# A minibinder for the strand and helix face of a CheX-like protein

A tyrosine on a β-strand, set among nonpolar side chains and next to a helix, marks this site on a chemotaxis phosphatase CheX-like domain-containing protein from Bacteriovoracales. Every structure and binding effect described here is computed, not measured.

Target sequence: MGMVERITKSHFSVLAFSGDIDLDCVKSLSMIFDAILEDEKDKLIILDFKSVEFVSPKIYNEIFRLFKSAEDKSILIYTINARSKLIRELKSDYADERFNFTDSISKRLQELNLKKKRIELDVNFVNPFIQAAIDTFGVQANLKVLPGKVSKAKDFESYEIGLIGSIDVQNEQFNGRLLICFPDIVFINIYNQIFGEDYTELNEDVKDAIAEFTNITLGQAKATLNQNRGIVIDRAIPSVLLRENFSEIELGKYESLMIPLATKLGSFYIYILLGANE

Starting binder, 73 residues: MTREEKLAKLEEVIEQYEADHGATIDDYWDAKESGMPVAEFKKQYPNAFDDDEDEDDVLDIFIFLKLILQKLQ

A model of the two together, with the target as the first chain:
């Protein structure tokens, strides 16, 4: 069932569509167009197709007649936020050009929105994870842990990373992952210092420990985010990734940040990976 | 309509929208590109958003209007 709503501005209207654009939707649109043409205030009509799933071919003649009636009064019409699949379907019917889709403009706008979202990830979001890692590894291993400068994440080989504790993070605004990343020898040395062992290679005890410490670190960061910003992070089970599994993380699909953490036993790294919601 | 007529009409729409919101299209564009928080933008431009407006929708409309204007030029 398709719906359309007029959002009136001083010299233009935004028409927000949802669902299927069918004959009943176009009847509602016709009433809106009649009102626009009668009051003679609008110079521009923006059709917002963000929530449009389908356009019935049965409505092309009527909707194009409405567009023509506005254009005859010198009203500009543009369509925004249409999904690529919908544009391709309209193109297959030779109907796409009449909508004046702004696909390249919509893509540019989406890129700007993602950039803004990344920059809004400020010190208050990142610091709880840094502090939780300091508290978890610094206290338990009796190590001084010094955070370095936040930077764009490089590939794992650049830092000789061989062992990753990974947690998926989701809330209303984004999908993401947190990675606590170690060179093998660095985590082995930290493990040995905590548990009084002399391991020189990865083993099952060491691999199990990274999952446990990742879970502890997230729990502390989650509590701080809940208290400081009211951010609710769903419980997630950490996973352990080894070098043969690193291809499962497609760094290029994310906006990514890396925080190095230096100790006398070596450095380890927190990656924060942010994806757009689908 | 000629390209010049479309451009003039779009400029008139932009001018009125700027007047309604007490900020220029370039002010919104610069804020969007720099990732300025909405709260900081509202301090600099206290009339930028009515109480019942979605601030992101207002910003997106400004950016859309600027991009259309650039396309017609």
């Amino acid at each position: 069932m398709g719906m359309v709503e007029r959002i009136t501005k001083s010299h233009f209207s935004v028409l927000a569509f949802s669902g299927d654009i069918d004959l009943d939707c176009v009847k509602s649109l016709s009433m809106i167009f009649d009102a626009i043409l009668e009051d003679e205030k609008d110079k521009l009509i923006i059709l917002d197709f963000k929530s449009v799933e389908f356009v019935s071919p049965k409505i092309y003649n009527e909707i194009f007649r409405l567009f023509k009636s506005a254009e005859d009064k010198s009203i500009l019409i543009y369509t925004i936020n249409a999904r690529s699949k919908l544009i391709r379907e309209l193109k297959s019917d030779y109907a796409d050009e009449r909508f004046n889709f702004t696909d390249s403009i919509s893509k540019r706008l989406q890129e700007l929105n993602l950039k803004k979202k990344r920059i809004e990830l400020d010190v208050n979001f990142v610091n709880p994870f840094i502090q939780a890692a300091i508290d978890t590894f610094g206290v338990q291993a009796n190590l001084k842990v010094l955070p370095g400068k936040v930077s764009k994440a490089k590939d794992f080989e650049s830092y000789e990373i061989g062992l990753i504790g990974s947690i998926d993070v989701q809330n209303e605004q984004f999908n993401g992952r947190l990675l606590i990343c170690f060179p093998d020898i660095v985590f082995i040395n930290i493990y040995n210092q905590i548990f009084g062992e002399d391991y020189t290679e990865l083993n099952e005890d060491v691999k199990d420990a990274i999952a446990e410490f990742t879970n502890i670190t997230l729990g502390q960061a989650k509590a701080t985010l809940n208290q400081n910003r009211g951010i609710v992070i769903d419980r997630a089970i950490p996973s352990v990734l080894l070098r043969e599994n690193f291809s499962e993380i497609e760094l290029g699909k994310y906006e990514s940040l890396m925080i190095p953490l230096a100790t006398k036993l070596g450095s380890f790294y927190i990656y924060i990976l942010l994806g757009a919601n689908e | 309509m000629t390209r010049e007529e479309k451009l003039a009409k779009l400029e008139e729409v932009i001018e009125q929208y700027e007047a309604d919101h007490g900020a220029t299209i370039d002010d919104y564009w610069d804020a969007k590109e720099s990732g300025m928080p909405v709260a900081e933008f509202k301090k600099q431009y206290p009339n930028a958003f009515d109480d019942d407006e979605d601030e992101d929708d207002v910003l997106d409309i400004f950016i859309f209007l600027k991009l259309i204007l650039q396309k017609l030029q």

That tyrosine is target Tyr78. Binder helix 4 sets Phe64 against it and against target Ile46, Ile80, Thr102 and Ile105. Binder helix 1 runs across target Phe12, Lys43, Leu44 and Leu76, while binder helix 2 meets target Arg108, Leu112 and Asn113. All mutations are in the binder, and each candidate is built from and compared with the running best, initially the starting design.

## Binder helix 4 along the target helix

Gln16→His/Leu67→Trp ranks far lower than the starting design. Before the change, binder Gln16 rests on target His11, and binder Leu67 lies against target Ile105 and Arg108. The candidate cannot be placed reliably on the target. The indole may be too bulky for the leucine's space, although either mutation could be responsible.

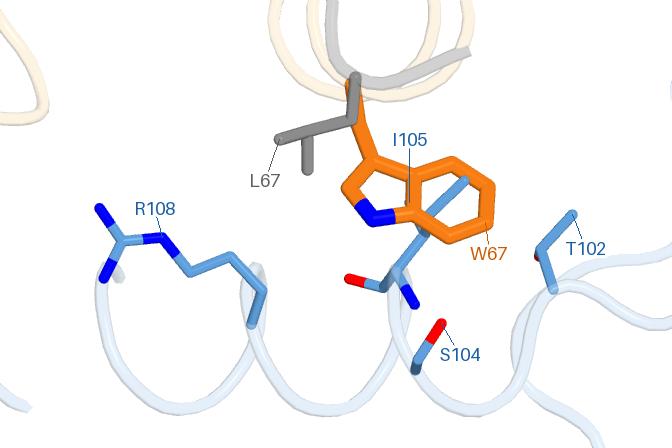
Leu67→Trp is laid onto the earlier pose, with the old side chain gray, the new one orange, and target Thr102, Ser104, Ile105 and Arg108 blue. Each close-up shows one of several predicted models, with close polar atoms joined by dashes; the description keeps to bonds found in a majority of the models.

With Asp60→Ile/Leu67→Tyr, predicted binding is much weaker. Binder Asp60 originally touches target Leu109, close to the patch that binder Leu67 covers, and no dependable pose emerges after the change. A second loss with a ring at position 67 suggests crowding, but a partner mutation again clouds the inference.

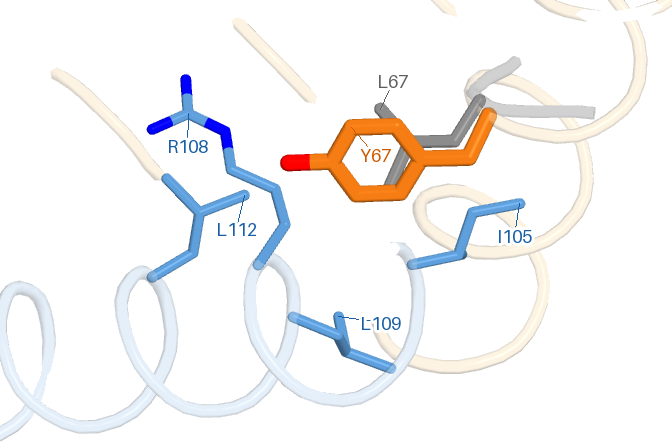
Leu67→Tyr is overlaid on the earlier pose beside target Ile105, Arg108, Leu109 and Leu112.

## The target strands and their flanking loops

The predicted effect of Lys9→Asn/Leu65→Glu is strongly negative. Binder Lys9 lies along target Lys43, Ser74 and Leu76 and hydrogen-bonds to the Ser74 backbone, while binder Leu65 only grazes target Leu44. The new pose is uncertain. Asparagine may lack the reach of lysine's carbon chain, and glutamate may bring charge into nonpolar surroundings.

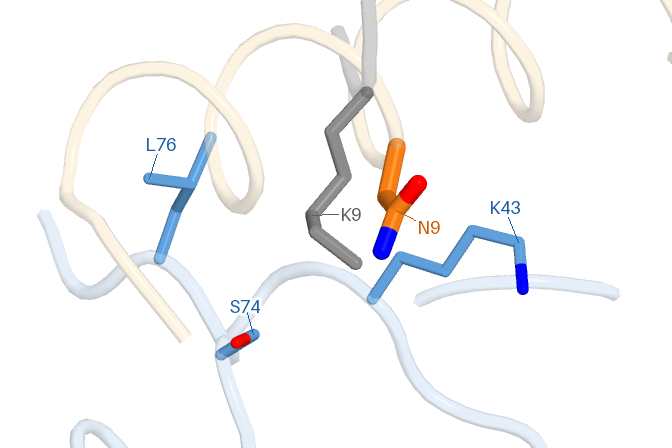
Lys9→Asn is placed on the earlier pose near target Lys43, Ser74 and Leu76.

Lys9→Tyr/Ile63→Leu comes out far behind in the prediction. It alters the same contact at binder position 9, along with that of binder Ile63 with target Leu109, and yields no trustworthy pose. A rigid ring may fit poorly where a flexible lysine lies between target loops.

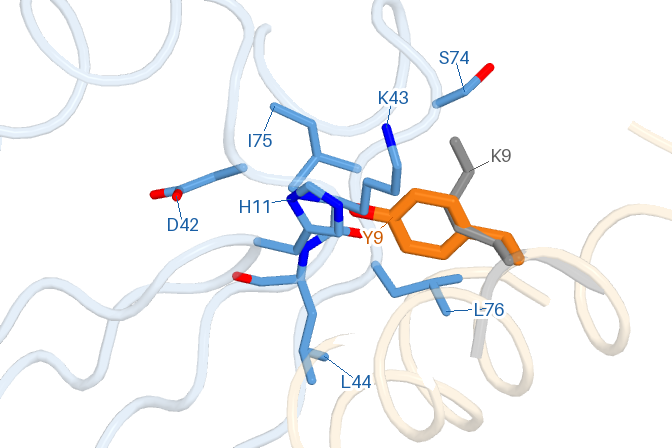
Lys9→Tyr is superimposed on the earlier pose amid target residues including Lys43, Leu44, Ser74 and Leu76.

Ile61→Tyr/Ile68→Tyr is markedly inferior by the score. In the running best, binder Ile61 meets target Phe12, and binder Ile68 meets target Tyr78 and Ile105. The tyrosines' contacts cannot be assigned with confidence. Larger, more polar side chains on both sides of binder Phe64 could keep the helix from seating.

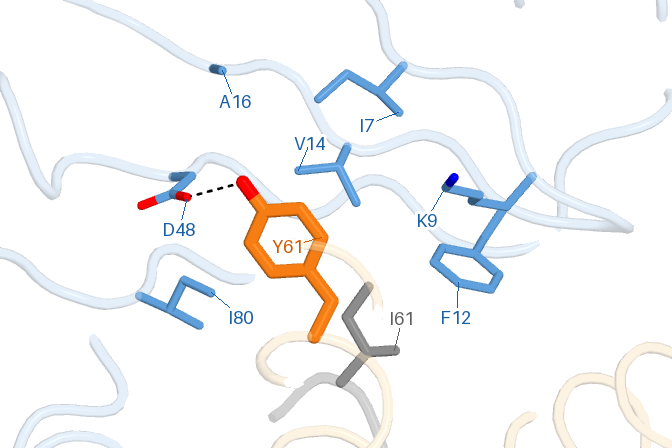
Ile61→Tyr is shown with target residues including Lys9, Phe12, Val14 and Ile80.

Lys9→Ile/Ile63→Leu ranks higher and becomes the running best. Binder Ile9 keeps the packing against target Lys43, Ser74 and Leu76 without the backbone hydrogen bond, and binder position 63 switches from target Leu109 to Ile105. Elsewhere, binder Val13, Lys32 and Asp60 lose their respective contacts with target Lys43, Asn113 and Leu109.

This candidate differs from Lys9→Tyr/Ile63→Leu only at position 9, so the prediction clearly prefers isoleucine to tyrosine there. Removing a positive charge beside target Lys43 while retaining compact nonpolar packing may help, but the gain over the start belongs to the pair.

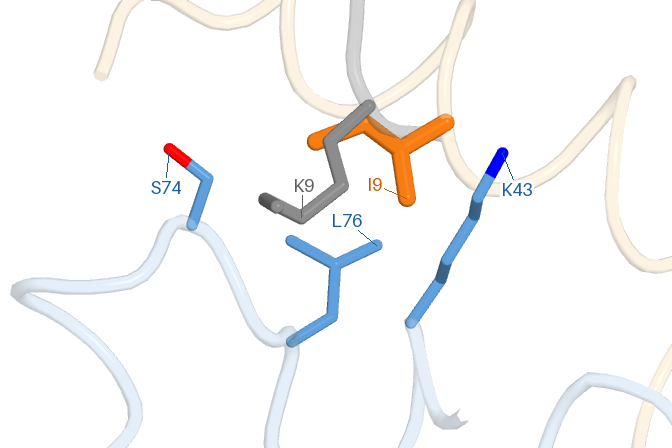
Lys9→Ile appears beside target Lys43, Ser74 and Leu76.

For Leu10→Tyr/Asp20→Glu, the predicted effect is large and negative. Binder Leu10 only brushes target Leu44 and Leu76, and binder Asp20 hydrogen-bonds to target Ser10. With no reliable pose for the candidate, the cause stays open, though tyrosine might crowd the interface or disturb the binder's own packing.

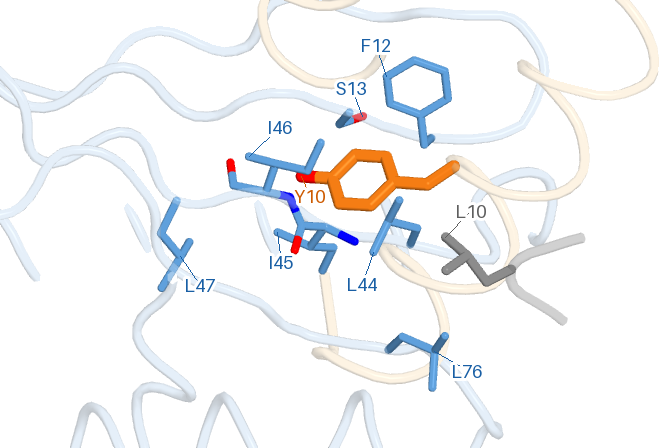
Leu10→Tyr is laid onto the earlier pose near target Phe12, Leu44, Ile46 and Leu76.

## Around target Tyr78 and Ile105

Asp20→Glu/Ile68→Lys gives weaker predicted binding. Binder Glu20 preserves the hydrogen bond to target Ser10. In the running best, binder Ile68 sits against target Ile46 and Tyr78, whereas the lysine merely skims target Tyr78, Phe101 and Thr102.

The pose moves, and binder Ile61, Phe64 and Leu67 lose target Phe12, Ile80 and Ile105, respectively. New contacts, including a salt bridge from binder Asp50 to target Lys9, apparently do not compensate. Charge on a nonpolar patch is the likelier cause, though it is not tested alone.

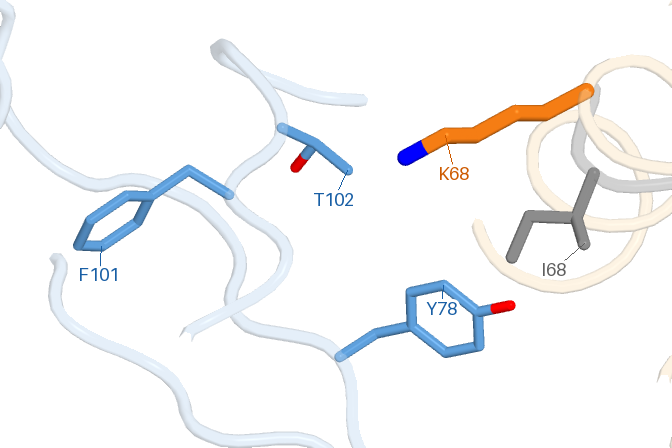
Ile68→Lys is shown by target Tyr78, Phe101 and Thr102, with the old binder laid onto the new pose.

Leu67→Val/Leu72→Arg falls far behind in the prediction. Binder Val67 still touches target Ile105 but no longer reaches Arg108, and binder Arg72 gives up leucine's contact with target Tyr78 without finding a lasting partner. Binder Gln16 and Asp20 gain hydrogen bonds to target His11, while binder Glu12 loses its packing with target Lys43. Thinner packing along helix 4 plausibly outweighs the gains.

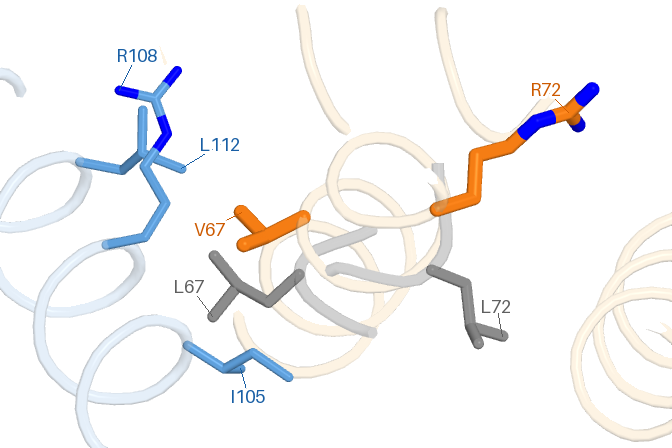
Leu67→Val/Leu72→Arg appears with target Ile105, Arg108 and Leu112, the old binder overlaid on the new pose.

Leu67→Asp/Leu72→Asn ranks lower. Binder Asp67 keeps target Ile105 but loses Arg108, forming no salt bridge despite the opposite charges. Binder Asn72 exchanges packing against target Tyr78 for a hydrogen bond to it. That bond may be why this loss is milder than the previous one.

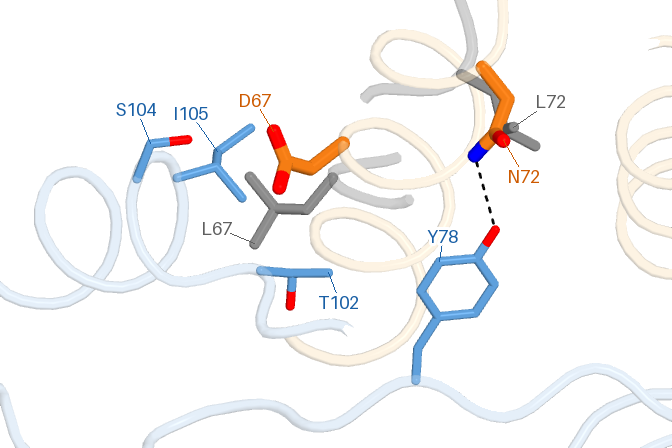
Leu67→Asp/Leu72→Asn is drawn with target Tyr78, Thr102, Ser104 and Ile105, the old binder placed on the new pose.

With Gln16→Gly/Ile68→Leu, predicted binding is stronger, and both mutations enter the running best. Binder Gly16 retains little of glutamine's contact with target His11. Binder Leu68 stays on target Tyr78 and trades Ile46 for Ile105 as the pose shifts. Binder Lys32 now lies against target Leu112 and Asn113 and regains its hydrogen bond to the latter, while binder Glu12 loses a salt bridge with target Lys43. The pair may let the binder settle toward the target helix, but neither mutation can take sole credit.

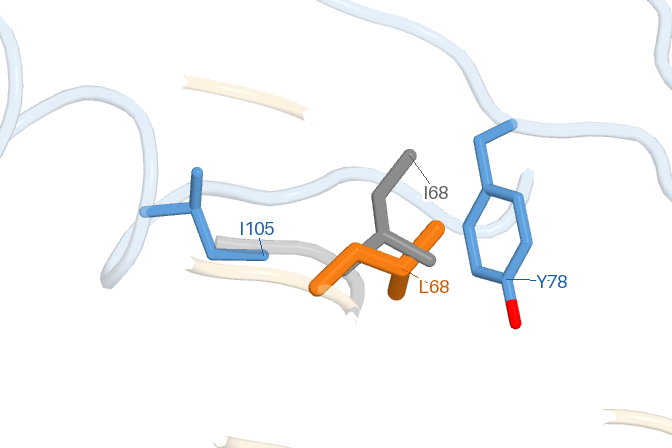
Ile68→Leu is shown against target Tyr78 and Ile105, with the old binder superimposed on the new pose.

## Binder helices 1 and 4 across the site

Val13→Asn/Pro37→Lys is far inferior by the score. Binder Val13 nestles among target Phe12, Lys43 and Leu44, whereas binder Pro37 sits in a loop without persistent target contact. No convincing pose results. Burying an amide in place of valine is probably costly, although losing the proline could also alter the binder's shape.

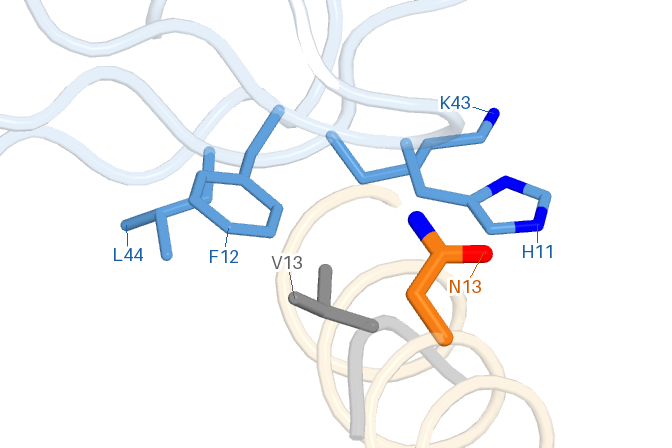
Val13→Asn is overlaid on the earlier pose among target His11, Phe12, Lys43 and Leu44.

Gly22→Asn/Leu68→Ile ranks much lower. Binder position 22 makes no consistent target contact in either form, and position 68 touches target Tyr78 and Ile105 in both. The pose moves, but these contacts do not explain the loss. Isoleucine's branching or the loss of a flexible loop glycine could matter.

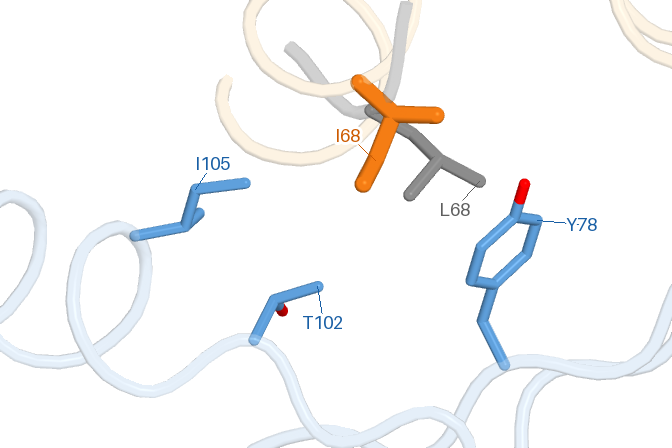
Leu68→Ile appears beside target Tyr78, Thr102 and Ile105.

The predicted effect of Ile9→Val/Leu67→Thr is strongly negative. Binder Val9 keeps target Lys43 and Leu76 but loses Ser74. Binder Thr67 touches only target Ile105, where leucine also reaches Arg108 and Leu109. In the shifted pose, binder Trp29 and Lys32 leave target Leu112, and the hydrogen bond to target Asn113 disappears. Shortening both side chains seems to loosen contacts well beyond the mutated positions.

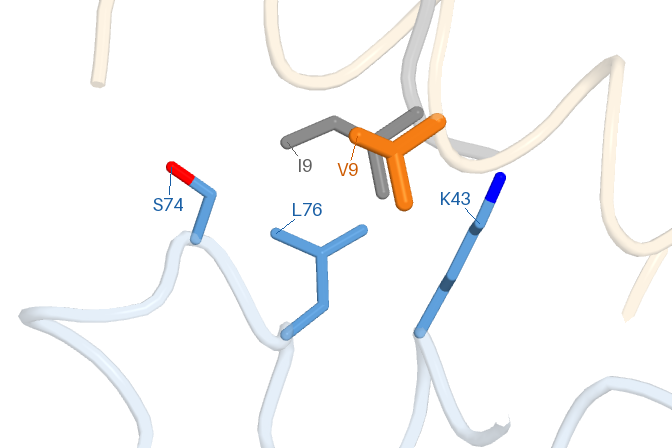
Ile9→Val is shown with target Lys43, Ser74 and Leu76.

## The whole interface

The best design overall carries Lys9→Ile/Gln16→Gly/Ile63→Leu/Ile68→Leu. It ranks far higher than the start, and its interface is predicted with confidence.

Final binder: MTREEKLAILEEVIEGYEADHGATIDDYWDAKESGMPVAEFKKQYPNAFDDDEDEDDVLDIFLFLKLLLQKLQ

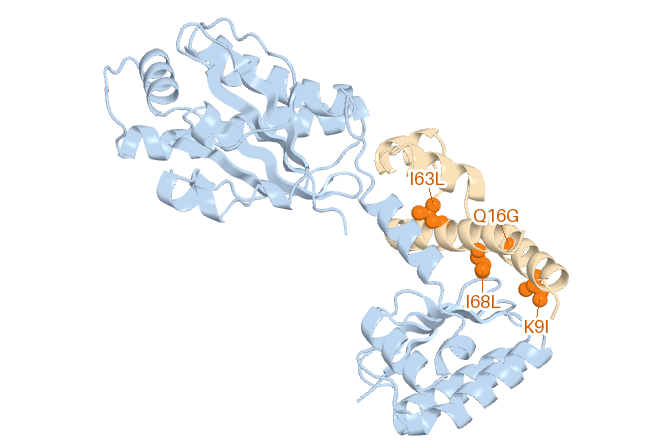
The final complex shows the target in pale blue and the binder in pale orange, with side chains that differ from the start as orange spheres.

The predictions favor a nonpolar helix 4 face built around binder Phe64, which spans target Tyr78 and its neighbors but is never varied. Medium-sized aliphatic binder residues surround it: Ile61 on target Phe12, Leu63 on target Leu109 in the final model, Leu67 across target Ile105, Arg108 and Leu109, and Leu68 on target Tyr78 and Ile105.

On binder helix 1, they favor compact nonpolar Ile9 and Val13 and tolerate glycine at position 16. Polar contacts line the rim, pairing binder Asp20, Lys32 and Glu33 with target Ser10, Asn113 and Arg108, respectively.

Because mutations come in pairs, the warnings are provisional. The predictions disfavor aromatic rings at binder positions 9, 10, 61, 67 and 68, shorter side chains at 9 and 67, and polar or charged replacements at 13, 65, 68 and 72.